Mutating a nanobody against a SnoaL-like domain-containing protein

The target, a SnoaL-like domain-containing protein: MTGLWSGRYRAEDVVSGDFVGHWPTRDVHGPAELQAVIDDVRRTFRDLQFVIDVGPLHDGDLVAGRWIGTGATRDGPVRYTGNDIIRIANGAIVEYWNGAARA

The starting nanobody: QVQLVQSGGGLVQAGGSLRLSCAASVRIEDLLGQGWYRQAPGKQRELVADIILNKGKAYADSGKGRFTISRDNAKNTVYLQMNRLKPEDTAVYYCHAAGIFGFQEDAWGQGTQVTVSS

A model of the two together, with the target as the first chain:
């Protein structure tokens, strides 16, 4: 589990104040909203494991990659894939495109 | 995925210094953060120092003023300089890295023993 998604780091320590996250169903604005998403994921899923399938790939201020994640919910095992794009500026994550989809 | 290989450590007398190194298999620019943790016998693993993307460097009170975290991006390596070592600094030290993607798994080094004799 990553430092951010594992609760080791807080969103405000990693992303900018004007951060925008693009999830498939909604946008997430600023560190507080991102922290709420992370807290919900941590409450919902157990035994999360992730591997990078492709990447990291770089172009300018962008970093992209594809991951495969497995874990469990109350309803049993789950598997996700994602294609993420991240923009970094001034030493912080400023924009994040989350492409997670249940497999 | 991310592999962290530690070097440094060993036995030192109180008042001495050691530098721990941790080389990453990926670019440091692809990490949200790197840090050093330690675990003494019978105790929980505790943070010693870290560098986090937006926040910068931070130190636990136990080593503040004596320990310095730094990194060399060209070598994909993070360092912990430990000065004026005390017997209570005796522990296994672990380097840690967090990947930049939201679900990327954290990496831990293999651990290195630091023993400070009086």
């Amino acid at each position: 589990m990553t430092g951010l998604w594992s609760g080791r780091y807080r969103a405000e320590d990693v992303v900018s104040g004007d951060f925008v996250g693009h999830w498939p169903t909604r946008d997430v604005h600023g560190p507080a909203e991102l922290q709420a998403v992370i807290d919900d994921v941590r409450r919902t899923f157990r035994d999360l494991q992730f591997v990078i399938d492709v990447g990291p790939l770089h172009d300018g201020d962008l970093v992209a990659g594809r991951w495969i994640g497995t874990g469990a919910t109350r309803d049993g095992p789950v598997r996700y894939t994602g294609n993420d794009i991240i923009r970094i500026a001034n030493g912080a994550i400023v924009e994040y495109w989350n492409g997670a989809a249940r497999a | 995925q991310v592999q962290l290989v530690q070097s440094g450590g060993g036995l030192v007398q109180a008042g001495g210094s050691l530098r721990l190194s941790c080389a990453a298999s990926v670019r440091i620019e692809d990490l949200l953060g790197q840090g050093w943790y330690r675990q003494a016998p019978g105790k929980q693993r505790e943070l010693v120092a870290d560098i986090i993307l937006n926040k910068g460097k931070a130190y636990a009170d136990s080593g503040k003023g004596r320990f310095t975290i730094s990194r060399d991006n060209a070598k994909n390596t993070v360092y912990l300089q430990m000065n004026r070592l005390k017997p209570e600094d005796t522990a296994v030290y672990y380097c840690h890295a967090a990947g930049i993607f939201g679900f990327q798994e954290d990496a831990w080094g293999q651990g290195t023993q630091v023993t400070v004799s009086s």

The nanobody's CDR3 lies against a largely hydrophobic surface formed mostly by the target's strands. CDR2 sits by target D13, V14 and G91 to I93, CDR1 reaches target Y9 and H58, and framework residues meet target R8. Numbering is sequential along each chain, not by an antibody scheme, and mutations always refer to the binder.

Structures and outcomes alike are computed, so treat them as plausible estimates rather than measurements. Each variant is made from and compared with the baseline, the best design so far.

In CDR1, L32 rests against target L4, Y9 and V14. Is the L32F variant an upgrade or a downgrade for binding? A large predicted downgrade. No reliable binding pose emerges, perhaps because a site that fits leucine has no room for a rigid ring.

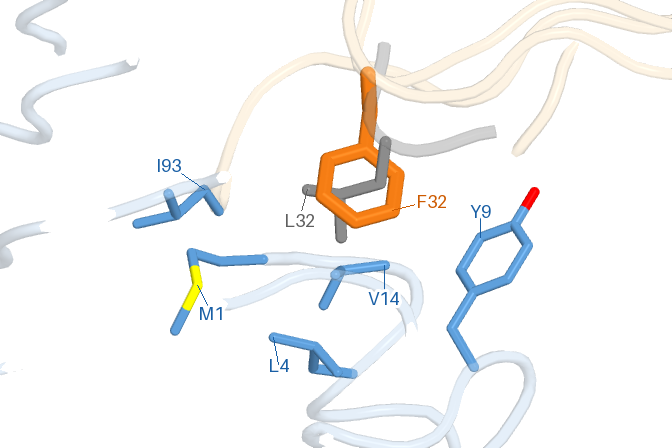
L32F near target L4, Y9 and V14, with the old side chain gray, the new one orange and target residues blue. Only one of the repeated predictions is pictured each time, with dashes for its possible hydrogen bonds; the description keeps to bonds found in a majority of the models.

Binder D30 contacts target P56 and H58, G99 grazes target T2, F101 covers a patch including target I52, V63 and I86, and D106 forms a salt bridge with target R8. Does D30R+G99L+F101Y+D106E belong under stronger binder, weaker binder or no change? Weaker binder, by prediction. Its placement is uncertain. Burying a tyrosine hydroxyl may be costly, but no mutation can be singled out.

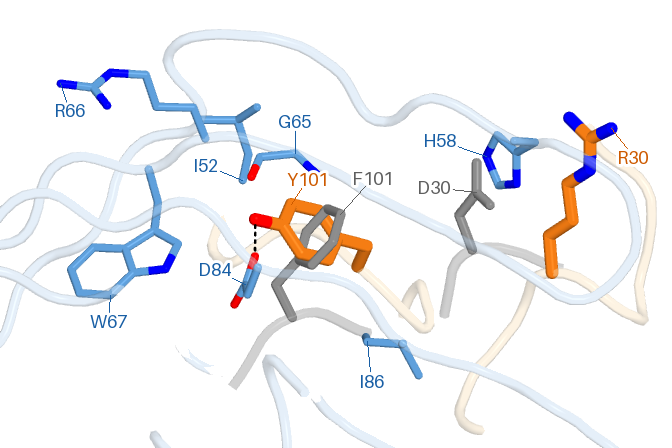
F101Y and D30R with target I52, H58, D84 and I86.

Binder I52 and A98 both touch target Y9, I100 meets target I86 and I88, and Q104 leans on the target's own I52. What happens to binding in the I52N+A98D+I100V+Q104Y variant? It likely drops steeply. No convincing complex forms in the model. Polar groups against the target's Y9 ring and a shorter side chain at binder position 100 could each erode hydrophobic packing.

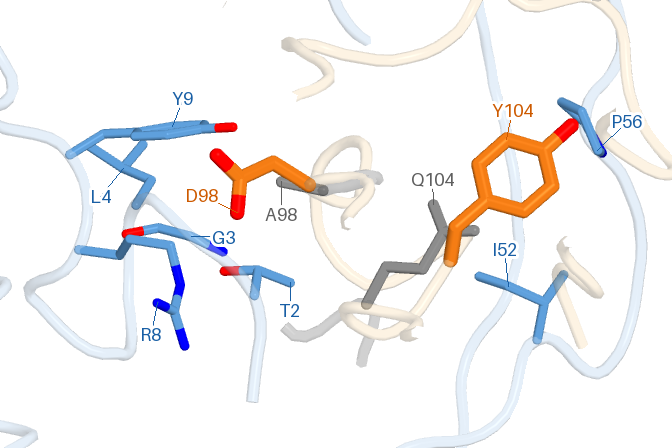
Q104Y and A98D laid onto the baseline's pose, near target R8, Y9, I52 and P56.

In CDR3, E105 only brushes target T2, Q49 and F50. How does E105D affect the thermodynamic favourability of binding? It is predicted to be about the same, and the baseline stays. Aspartate still skims target Q49 and F50, suggesting a peripheral position, although binder D30 and F101 each lose some packing.

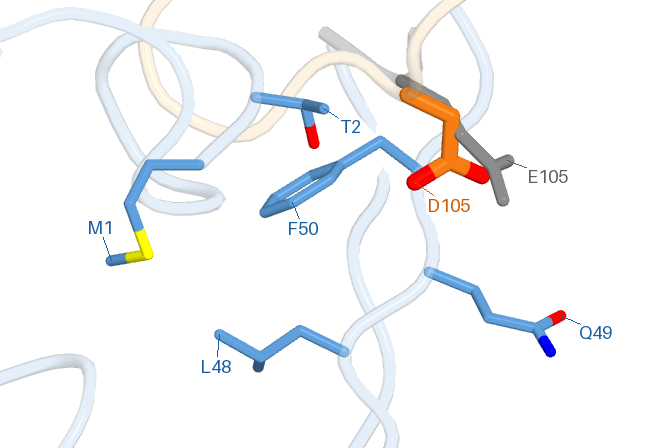
E105D beside target T2, Q49 and F50.

Binder N54 and K55 hydrogen-bond to the target backbone around D13. The backbone of binder G102 bonds to target W5 and Y96, and F103 nestles among target W5, V41, F50 and W67. Does N54T+K55G+G102S+F103R hurt or help binding? It is expected to hurt badly, and the pose is unresolved. Putting a charge in the aromatic cluster is a plausible cause, though it is not isolated here.

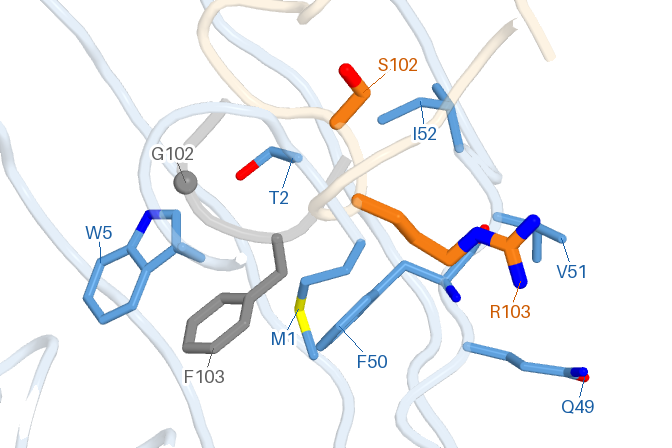
F103R and G102S laid onto the baseline's pose, near target T2, W5 and F50.

Binder G102 and F103 sit by target W5, Q104 touches target I52, and D106 holds target G3 and R8. After G102R+F103R+Q104E+D106E, how well does the nanobody bind? Probably less well than before. R102 reaches target F50 and W67 and pairs with target D84, but R103 hardly makes contact. E106 keeps the salt bridge while losing the bond to target G3. The new contacts apparently fail to repay those lost.

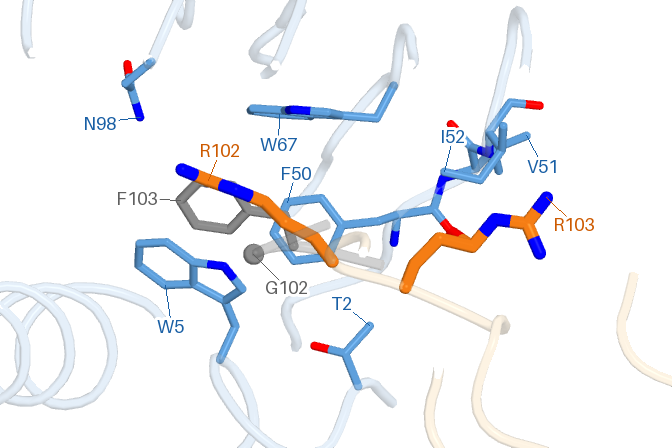
G102R and F103R with target T2, W5, F50 and W67.

Binder I52 and K55 lie against target D13, H96 hydrogen-bonds to target R8, and F103 occupies the aromatic cluster. Is I52L+K55R+H96F+F103K an upgrade or a downgrade? A downgrade, as modelled. L52 packs much as isoleucine does and R55 keeps a backbone bond to target D13, but F96 lets go of target R8 and K103 merely grazes target F50. Those losses probably matter, along with the vanished hydrogen bonds of binder G102.

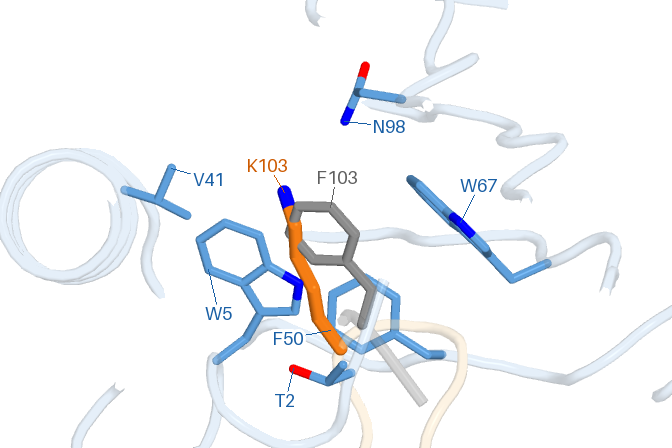
F103K with target W5, V41, F50 and W67.

Binder D30 bonds to target H58, D50 skims target Y9, Q104 meets target I52, and D106 pairs with target R8. Does D30Q+D50Y+Q104V+D106I give a stronger binder, a weaker binder or no change? A much weaker one is predicted, with no dependable pose. Isoleucine cannot form the salt bridge, which may be part of the reason.

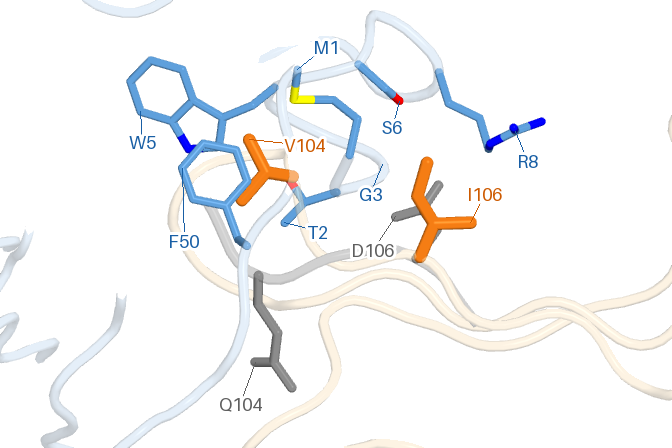
D106I and Q104V laid onto the baseline's pose, near target T2, G3 and R8.

In CDR2, L53 lies across target G91, A92 and I93. What happens to binding in the L53G variant? It likely falls sharply. The model cannot place this nanobody with confidence. Glycine removes the hydrophobic side chain and may also loosen the loop.

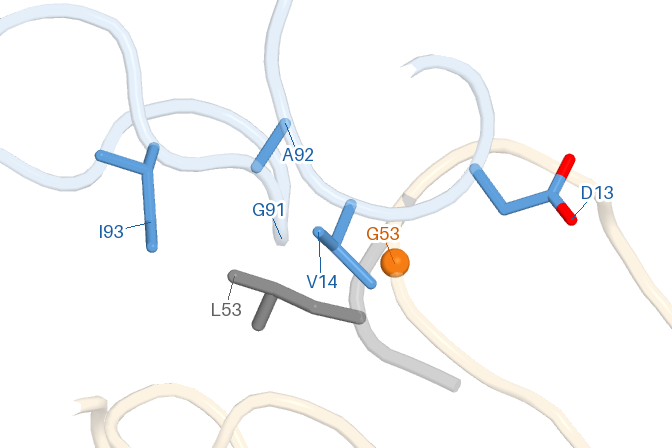
L53G beside target G91, A92 and I93.

Binder I52 touches target Y9 and D13, N54 bonds to the backbone of target E12, D13, V15 and G91, K55 bonds to target D13, and G99 grazes target T2. How does I52L+N54T+K55G+G99F affect the favourability of binding? It goes up in the prediction, and this variant becomes the baseline.

L52 adds contact with target V14 and T54 keeps the backbone bond to target G91, while G55 and F99 make little or no contact. Elsewhere, binder F103 gains target D84 and Q104 gains target P56, though other packing is lost. A better fit of the loops may outweigh the missing hydrogen bonds, but the credit belongs to the set. Since N54T+K55G is tolerated here, G102S+F103R looks the likelier cause of the earlier drop.

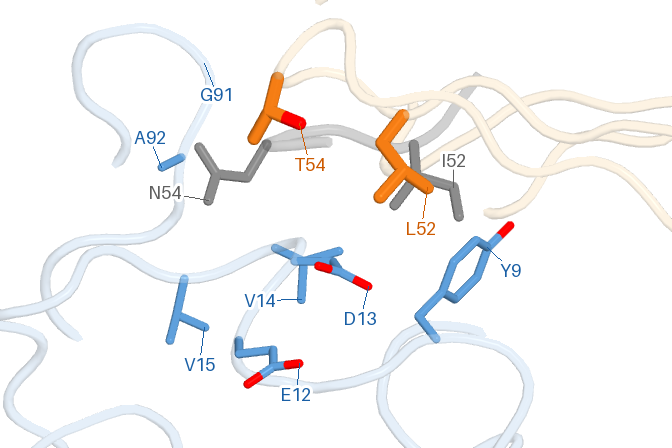
N54T and I52L with target Y9, D13, V14 and G91.

In CDR2, A58 has no lasting contact with the target. Does A58R hurt or help binding? It is predicted to help, and it joins the baseline. The arginine hydrogen-bonds to the backbone of target R8. Its length probably lets it reach a carbonyl from a previously idle position.

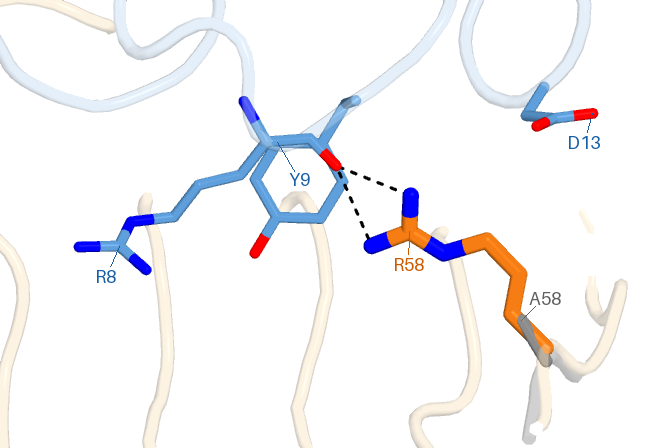
A58R near target R8, Y9 and D13.

Binder R58 now bonds to target R8, while I100, F101 and F103 cover the hydrophobic surface. After R58N+I100T+F101Y+F103L, how well does the nanobody bind? Probably far less well than before, and no clear pose is found. Added hydroxyls, a lost ring and the shorter reach of asparagine could all contribute.

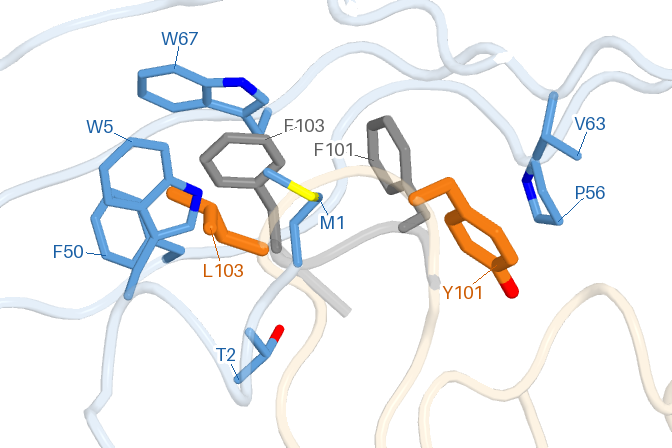
F101Y and F103L with target W5, F50, P56, V63 and W67.

Binder F99 brushes target G3, F101 lies over target V63 to G65, F103 sits in the aromatic cluster, and D106 pairs with target R8. Is F99W+F101L+F103Y+D106N an upgrade or a downgrade? A severe computed downgrade, without a trustworthy pose. Each swap looks mild, but together they remove a charge and reshape side chains that probably fit closely.

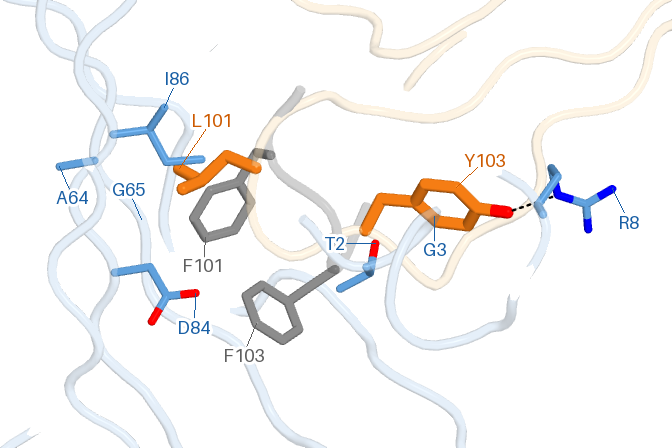
F101L and F103Y with target A64, G65, D84 and I86.

In CDR3, D106 both hydrogen-bonds to the backbone of target G3 and pairs with target R8. Where does D106E fall: stronger binder, weaker binder or no change? Much weaker, by prediction, with the pose in doubt. The longer acid may be unable to serve both partners, as when an earlier E106 variant keeps only the salt bridge. Both earlier combinations containing D106E lose less against their baseline, so the cost seems to depend on context.

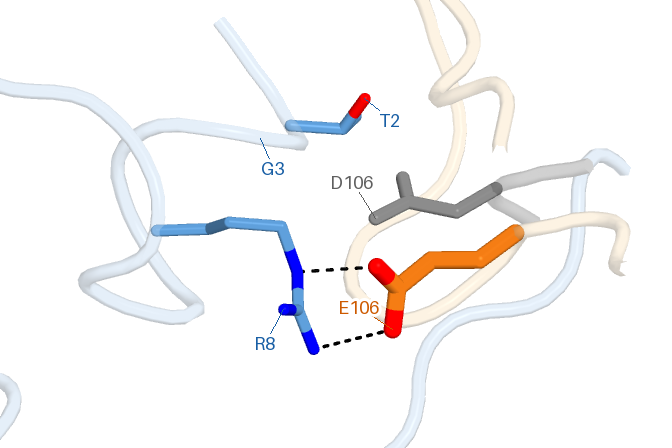
D106E beside target T2, G3 and R8.

Binder I100 rests on target I86 and I88. What happens to binding in the I100L variant? It likely goes down a long way. Leucine trades target I86 for I93 while keeping I88, and binder D106 loses its bond to target G3. Isoleucine's branching may help seat CDR3, though these modest shifts do not fully explain so large a drop.

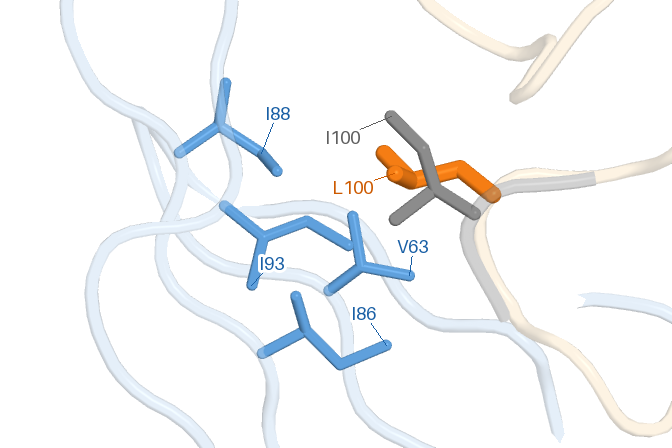
I100L with target V63, I86, I88 and I93.

Binder L32 contacts target G3, L4, Y9 and V14, L53 covers target G91 and A92, and R58 and D106 both engage target R8. How does L32F+L53R+R58S+D106L affect the favourability of binding? It is predicted to plunge, leaving no settled pose. L32F is already damaging alone in the starting design, and giving up the bonds to target R8 probably adds to the harm.

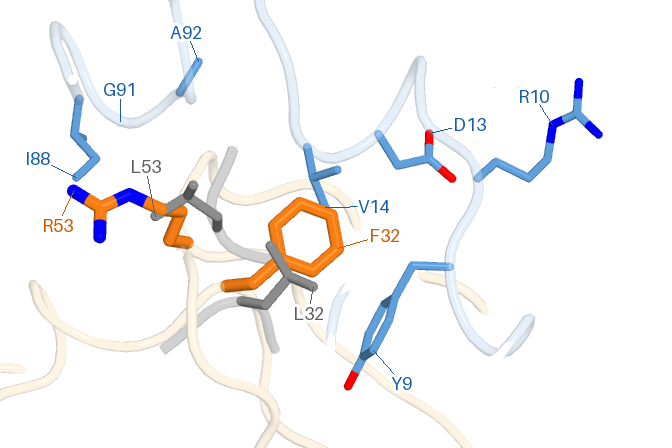
L32F and L53R laid onto the baseline's pose, near target Y9, V14, G91 and A92.

The best design carries I52L+N54T+K55G+A58R+G99F and is predicted to bind far better than the start: QVQLVQSGGGLVQAGGSLRLSCAASVRIEDLLGQGWYRQAPGKQRELVADILLTGGKRYADSGKGRFTISRDNAKNTVYLQMNRLKPEDTAVYYCHAAFIFGFQEDAWGQGTQVTVSS

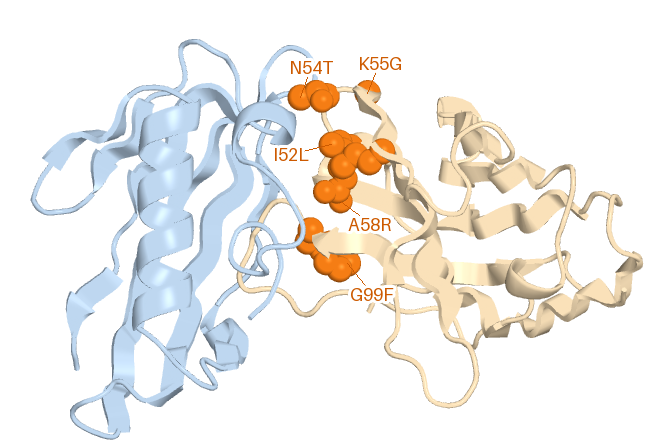
The final complex, with the target pale blue, the binder pale orange and side chains that differ from the start as orange spheres.

The predictions favor a binder whose CDR3 closely matches the target's hydrophobic surface: isoleucine at 100 against target I86 and I88, phenylalanine at 101 over target P56 and V63 to G65, and phenylalanine at 103 among target W5, F50 and W67. Evidence for the two rings, and the glycine between them, comes only from combined mutations. Leucines at binder positions 32 and 53 extend the packing. Around target R8, the predictions favor aspartate at binder 106 for the side chain and arginine at binder 58 for the backbone. Binder L52, T54, G55 and F99 are favored as a group, and position 105 accepts either acid.

The changes to avoid, on these predictions, are a positive charge at binder 103, a ring at 32, glycine at 53 and probably polar groups at 100 and 101. Even I100L and D106E are costly in the model, which suggests that this target selects for side-chain shape and length as well as chemical class.